# Nanobody mutations against a divergent AAA domain-containing protein

The target is a divergent AAA domain-containing protein from Lachnospiraceae.

Target sequence: MDQEKLRITLQIGETIAVEFKRCSNRIENDVYQSVCSFLNRFGGDIYLGVEDDGTVCGVPENAAGDMVKNFIKIISNPNMFTPTIYLSPEIIKYEEKTIIHIHIPISAEVHSFKKEVYDRVDDADVKVTATAQLAMMYIRK

Starting nanobody, numbered sequentially along the chain: EVQLVESGGGLVQAGESLRLSCAASGSISNVLLAGWYRQPPGKQREGVAAIAIDDVTVYAESVKGRFAISKANAKNTVYLQMNSLRPEDTAVYYCKVLYDFDNYWGQGTQVTVSS

Co-folded model of the target and the binder:
């Protein structure tokens, strides 16, 4: 990850294609919901260890490796993430802090996390419950 | 695993109608979504119509009012009625179902609309 590109991204803030997540030593369900919503829309980038205002708080350096391994395990588990996908999060250093960067491509399929489908609306993840909206998502793919 | 076989394609003149069928190898009563997609010559595959488990239907704008999707659970079959066909409807048409959040595709059937 280019340090200058990251600095500019932090200045611009969250968008339909960029999500900041404050994390401790665990990746919570809201991160997987964002992975799902990005896959279902235009793709994007998730930065773990970054507050909503772009402030880099970091993740614990000694936990980052396990966090990445657990993330990959979840998105590869068909009981948790369907269809499964392989993503390779990157551990990066920024101003003495550790950040996890997850690049999410555009997917040709509609994905779910824990049997729930999430869409990306502006900078928010929205659970899709109406069958009409699900059907619209499918014909867009 | 669900296997899908499309049929009903062919060569027709503009303004005519065709009905496509998609026969599933198993029950479709628990299919969350079933749909039709098409790939025009030299273009990307695009969604045409979908029908949900509760029979809600959606259509691409280019076919709204001309095409109708339906299903017959007793026959494990999904249909696409295509009316007022135009040359731009020429494509390979694919059936797709979403079952237990997995996608299953048919092999496609050619529809050619001559002017």
């Amino acid at each position: 990850m280019d340090q200058e590109k990251l600095r500019i991204t932090l200045q611009i803030g969250e968008t339909i294609a960029v999500e900041f997540k404050r994390c401790s030593n665990r990746i919570e369900n809201d991160v997987y919901q964002s992975v799902c919503s990005f896959l279902n829309r235009f793709g994007g980038d998730i930065y773990l260890g970054v507050e909503d205002d772009g402030t880099v708080c970091g993740v614990p350096e000694n936990a980052a490796g396990d966090m990445v391994k657990n993330f990959i395990k979840i998105i590869s588990n068909p009981n948790m993430f369907t269809p499964t996908i392989y993503l390779s999060p990157e551990i990066i250093k920024y101003e003495e802090k550790t950040i996890i960067h997850i690049h999410i491509p555009i997917s040709a399929e509609v994905h779910s996390f824990k049997k729930e489908v999430y869409d990306r609306v502006d900078d928010a993840d929205v659970k899709v419950t109406a069958t009409a909206q699900l059907a619209m998502m499918y014909i867009r793919k | 695993e669900v296997q899908l076989v499309e049929s009903g394609g062919g060569l027709v003149q503009a303004g005519e109608s065709l009905r496509l069928s998609c026969a599933a190898s198993g029950s479709i009563s628990n299919v969350l979504l079933a749909g039709w997609y098409r790939q025009p010559p030299g273009k990307q595959r695009e969604g045409v119509a979908a029908i949900a488990i509760d029979d809600v239907t959606v259509y691409a704008e280019s076919v709204k009012g001309r095409f109708a999707i339906s299903k017959a659970n007793a026959k494990n079959t999904v249909y696409l009625q295509m009316n007022s066909l135009r040359p731009e409807d020429t494509a390979v048409y694919y059936c797709k179902v979403l079952y237990d959040f997995d996608n299953y595709w048919g092999q496609g059937t050619q529809v050619t609309v001559s002017s």

Every structure here, and every gain, loss or tie, is a computational estimate rather than a measurement.

## CDR3 and the target's loops

The first mutant, F101Y/D102R, outperforms the starting design in silico. In the binder's CDR3, Phe101 rests against the target's Thr82, Ser112 and Lys115. Tyrosine keeps the Lys115 packing and adds a hydrogen bond to that residue's backbone, while Arg102 only grazes the target's Pro78 and Thr82. A backbone hydrogen bond from framework Gly47 to the target's Ile139 disappears. The new hydroxyl is a plausible source of the gain, though the mutations are not separated. This mutant becomes the incumbent.

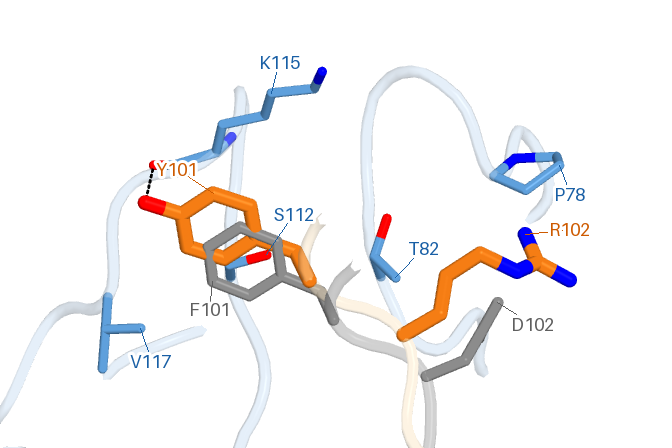
F101Y/D102R near the target's Pro78, Thr82, Ser112, Lys115 and Val117, with old side chains gray, new ones orange and target residues blue. In every panel, a dashed line is a polar contact in that particular model; only those that persist from model to model count as bonds in the text.

K96Y/R102H is predicted to be neutral. These CDR3 positions go from glancing contact to real packing, Tyr96 on the target's Tyr138 and His102 on its Thr82, and further contacts form elsewhere. The added contact brings no clear advantage, so the incumbent stays.

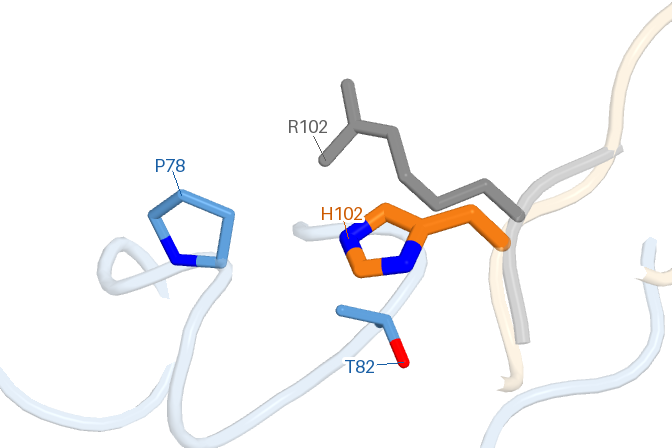
R102H beside the target's Pro78 and Thr82.

L33A/Y101I ranks far lower. The mutant cannot be placed on the target with confidence, leaving no new contacts to interpret. It shortens CDR1's Leu33, which lies against the target's Leu134, Ala135 and Tyr138, and removes the ring and hydroxyl that Tyr101 presents to Lys115. Either loss could be responsible.

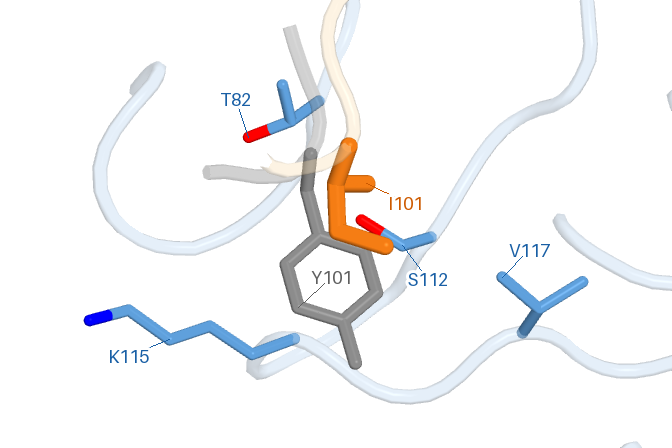
Y101I with the target's Thr82, Ser112, Lys115 and Val117.

With L32I/R102N, the prediction is essentially unchanged. CDR1 residue 32 skims the target's Leu134 as either isomer, and Asn102 brushes its Thr82 as arginine does. Swapping such marginal contacts seems to matter little, and neither mutation is kept.

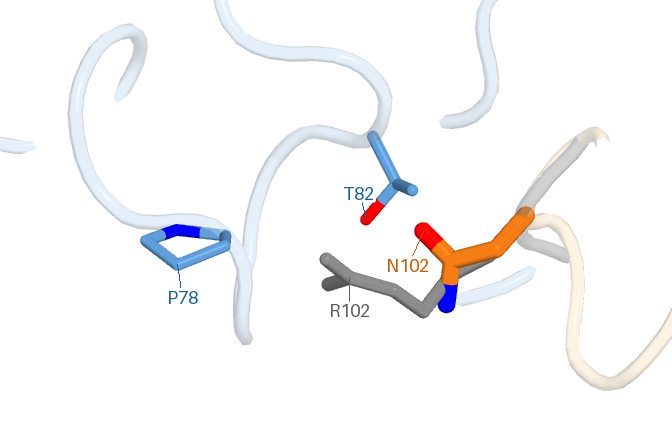
R102N near the target's Pro78 and Thr82.

D100G/Y101N comes out behind in the prediction. Glycine cannot replace the salt bridge between the binder's Asp100 and the target's Lys115. Asn101 gives up both the packing and the backbone hydrogen bond at that lysine, merely skirting Thr82. CDR3 thus lets go of Lys115 on its side chain and backbone together, which probably explains the drop.

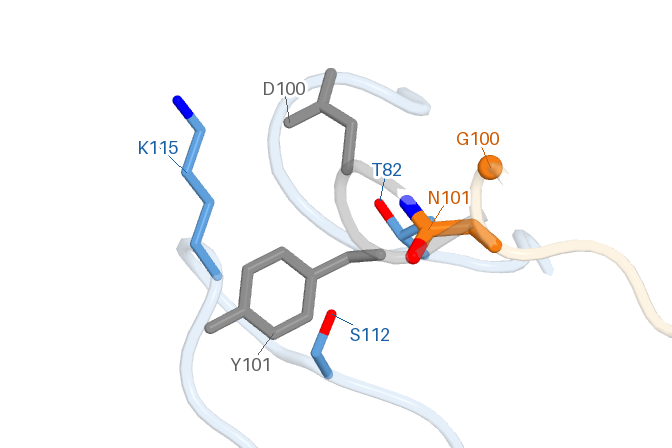
D100G/Y101N with the target's Thr82, Ser112 and Lys115.

## Around the target's Tyr138

L98I is predicted to be beneficial and becomes the incumbent. Leucine and isoleucine at this CDR3 position both pack on the target's Tyr138, a helical residue whose ring suits a nonpolar partner. The binder's Tyr101 also regains packing on the target's Thr82. Isoleucine branches closer to the backbone and may settle the loop more favorably, although the contacts only suggest this.

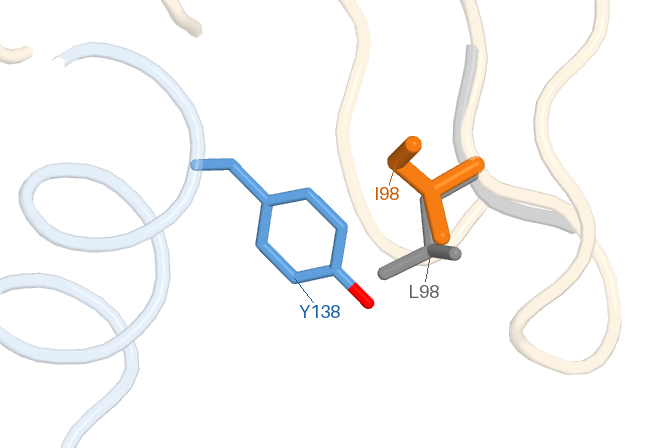
L98I against the target's Tyr138.

For L33V, the predicted effect is strongly negative. The shorter valine in CDR1 still meets the target's Leu134, Ala135 and Tyr138, and the binder's Asn103 gains packing on Glu109. These contacts do not explain so large a fall. Leu33 stays for the next mutant.

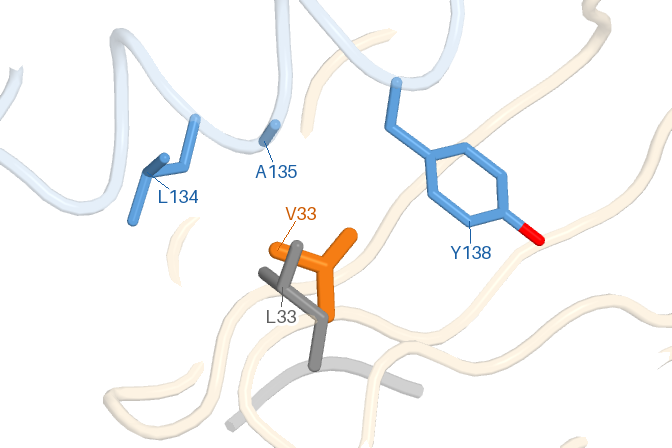
L33V facing the target's Leu134, Ala135 and Tyr138.

N103H underperforms in silico. In CDR3, Asn103 sits just within reach of the target's Pro83, Glu109 and Tyr138, whereas histidine packs against all of them. The ring may be an awkward fit here, but the contacts show no obvious penalty.

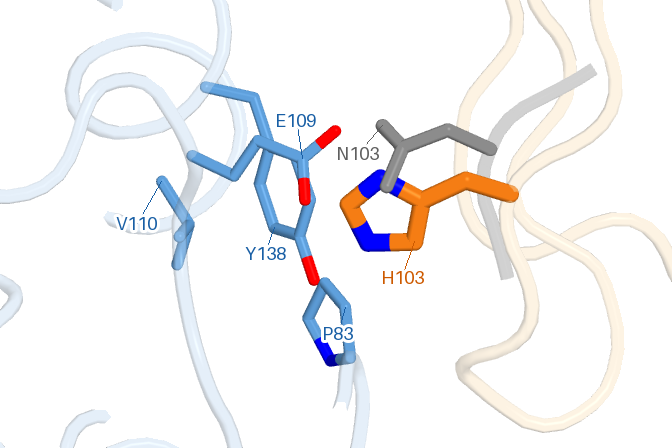
N103H among the target's Pro83, Glu109, Val110 and Tyr138.

L33V/R102E comes out ahead in the prediction. Val33 holds the target's Ala135 and Tyr138 but leaves Leu134, and Glu102 packs on Thr82, which arginine only grazes. Since L33V alone does badly against the same incumbent, R102E makes the difference, at least alongside valine. Reversing the charge might suit a loop that binds the target's Lys115, but Glu102 forms no salt bridge, and His102 also packs on Thr82 in a mutant that merely ties. The mechanism is uncertain. Both mutations are carried forward.

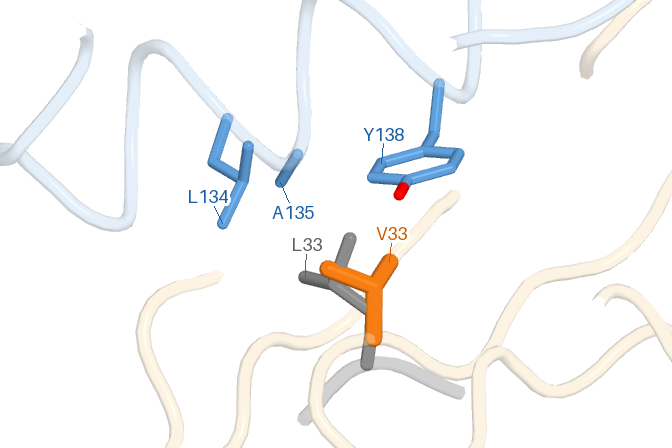
L33V beside the target's Leu134, Ala135 and Tyr138.

L32Q/I98W ranks much lower than the new incumbent. The binder's Leu32 now packs on the target's Leu134, and polar glutamine largely gives that up. Trp98 spreads beyond Tyr138 to the target's Val110, Val117 and Leu134, while the binder's Tyr101 loses its own contact with Val117. The bulky indole may be crowding its neighbor, though the glutamine could share the blame.

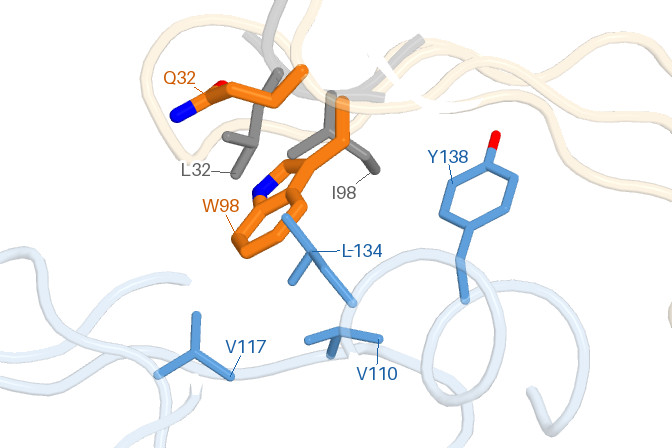
L32Q/I98W with the target's Val110, Val117, Leu134 and Tyr138.

## The patch around Lys115

Y101G is predicted to be strongly deleterious. In the incumbent, the Tyr101 ring lies across the target's Thr82, Ser112, Lys115 and Val117, with a hydrogen bond to the Lys115 backbone. Glycine retains only a faint touch on Thr82. This single mutation shows how much depends on the tyrosine, presumably through those contacts and perhaps also because glycine loosens the loop.

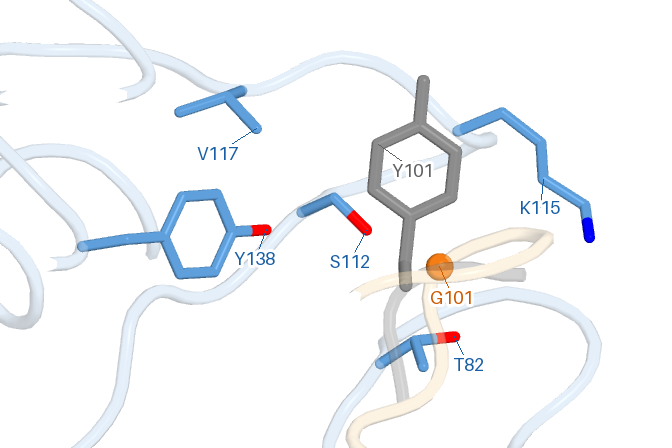
Y101G with the target's Thr82, Ser112, Lys115, Val117 and Tyr138.

D100N/Y101W falls far behind in the prediction. Trp101 covers the same target residues as tyrosine but makes no hydrogen bond to the Lys115 backbone. Asn100 resembles aspartate in shape, yet lacks the charge for the salt bridge and has no stable partner. Aromatic packing alone appears insufficient here, although the two polar losses cannot be weighed separately.

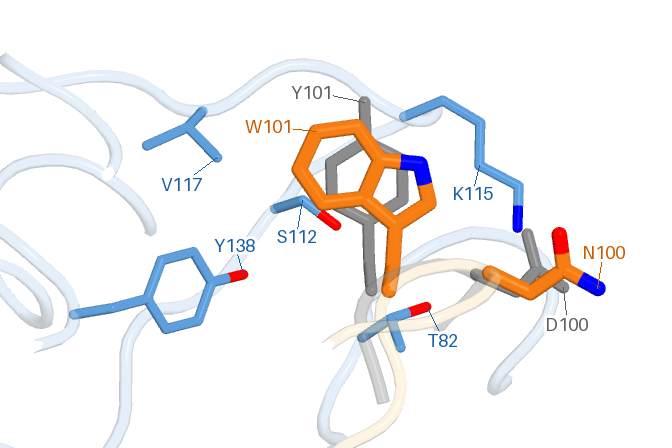
D100N/Y101W near the target's Thr82, Ser112, Lys115, Val117 and Tyr138.

## The helical face from Thr131 to Ile139

L32I/D54L underperforms by a wide margin in silico. Ile32 preserves the packing on the target's Leu134, so the visible damage is in CDR2. There Asp54 both packs on and hydrogen-bonds to the target's Thr131, whereas leucine has no polar group to offer and makes no lasting contact. The binder's Ala52 also leaves Thr131 as Val56 moves onto it. D54L is the likelier cause, especially as L32I appears in an earlier neutral mutant.

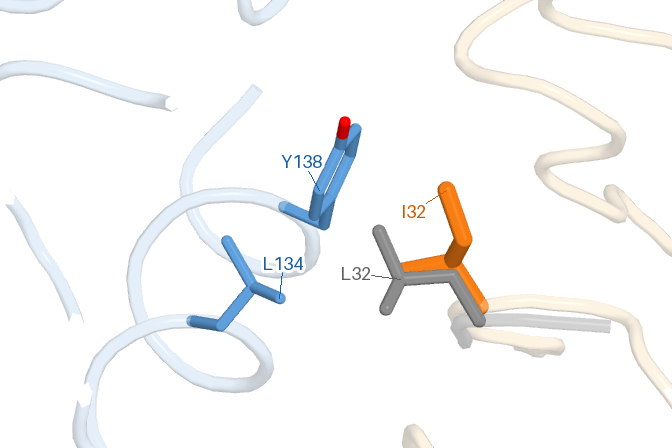
L32I beside the target's Leu134 and Tyr138.

The predicted effect of I98M/Y101F is negative. Met98 keeps the packing on the target's Tyr138, adds a backbone hydrogen bond with it and reaches Val110. Phe101 packs as tyrosine does but, without the hydroxyl, loses the bond to the Lys115 backbone. The binder's Leu32 also slips off Leu134. The result fits a role for the hydroxyl, though methionine may contribute.

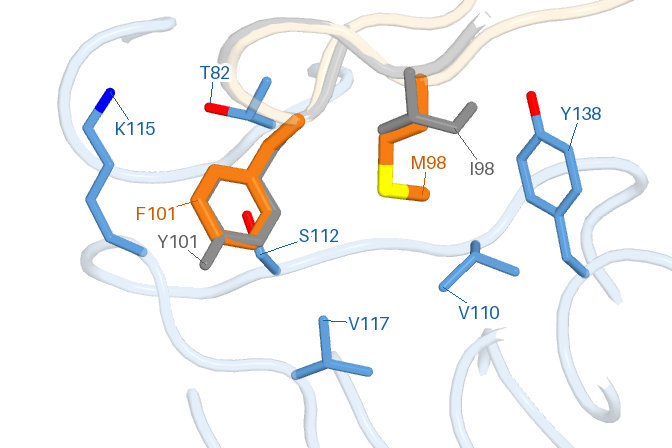
I98M/Y101F with the target's Thr82, Val110, Ser112, Lys115, Val117 and Tyr138.

V33L/D54L ranks lower. The restored Leu33 packs on the target's Ala135 and Tyr138 just as valine does, while Leu54 again abandons Thr131, with the same shift of the binder's Ala52 and Val56. Both mutants carrying D54L lose ground, which points to the aspartate's hydrogen bond. The drop is smaller this time, so leucine at 33 may be harmless or even helpful.

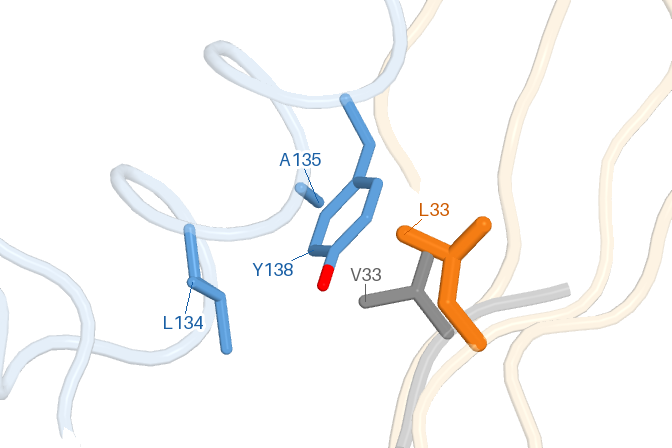
V33L facing the target's Leu134, Ala135 and Tyr138.

L32F is predicted to be deleterious. Leu32 in CDR1 packs on the target's Leu134, but phenylalanine finds no consistent contact. The larger, rigid ring apparently cannot take over this aliphatic pairing.

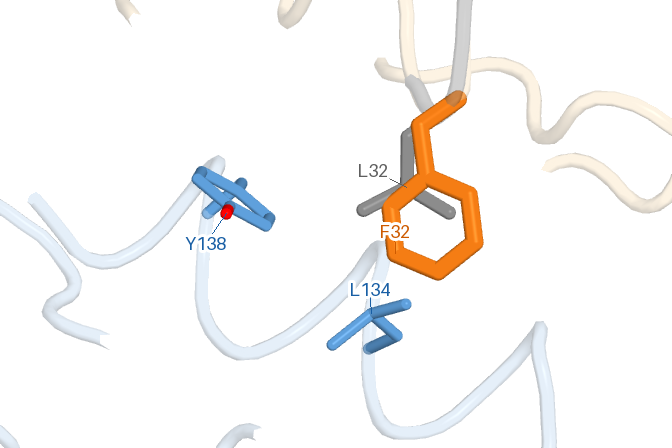
L32F near the target's Leu134 and Tyr138.

I98R/E102D ranks far below the incumbent. Arg98 still packs on the target's Tyr138 and hydrogen-bonds to it, to Ser112 and to the Val110 backbone. The shorter Asp102 hardly reaches Thr82. Meanwhile, the binder's Leu32, Val33 and Tyr101 lose packing on the target's Leu134, Ala135 and Ser112, respectively. The new polar contacts may not repay the cost of desolvating arginine and disturbing that packing, but neither mutation is tested alone.

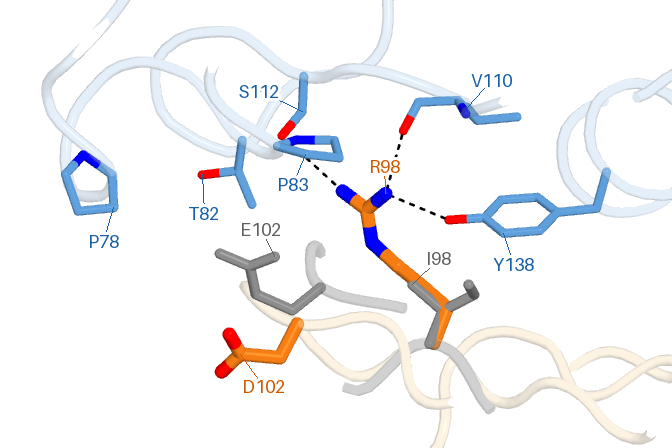
I98R/E102D among the target's Pro78, Thr82, Pro83, Val110, Ser112 and Tyr138.

## What the target asks of a binder

The best design overall carries L33V/L98I/F101Y/D102E relative to the start. It ranks far higher than the starting nanobody in silico, and its interface is predicted with confidence.

Final sequence: EVQLVESGGGLVQAGESLRLSCAASGSISNVLVAGWYRQPPGKQREGVAAIAIDDVTVYAESVKGRFAISKANAKNTVYLQMNSLRPEDTAVYYCKVIYDYENYWGQGTQVTVSS

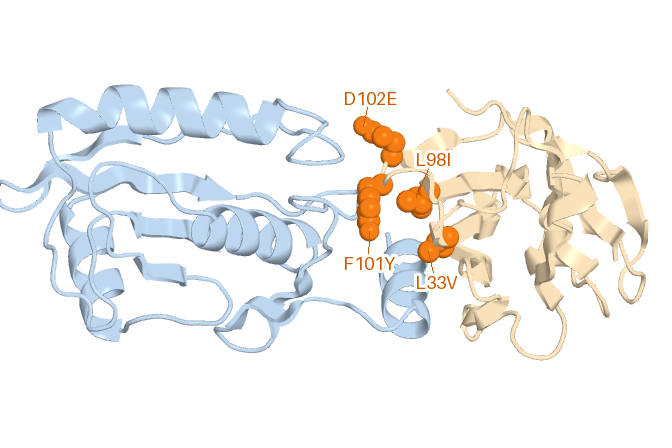
The whole final complex, with the target pale blue, the binder pale orange and side chains that differ from the start as orange spheres.

At the target's loops, the predictions favor tyrosine at binder position 101, whose ring packs while its hydroxyl can reach the Lys115 backbone. They also favor aspartate at 100, pairing with the Lys115 charge, although that position is never mutated alone. Glutamate at 102, against Thr82, is preferred to arginine when residue 33 is valine.

On the helical face, the predictions favor medium-sized aliphatic side chains: isoleucine at 98 against the target's Tyr138, and leucine at 32 against Leu134. Position 33 covers Ala135 and Tyr138, with valine succeeding only in company with Glu102. Thr131 appears to want a hydrogen-bond partner, supplied by the binder's Asp54. The binder's Tyr37, Ala52, Val56 and Val58 complete this face, but their preferences are untested.

The changes to avoid are those that remove the polar links to the target's Lys115 or Thr131, or put rings at binder positions 32 or 103. Bulky or charged residues at 98 are also suspect. Extra contacts are a poor guide on their own, since several mutants touch the target in new places and still rank lower.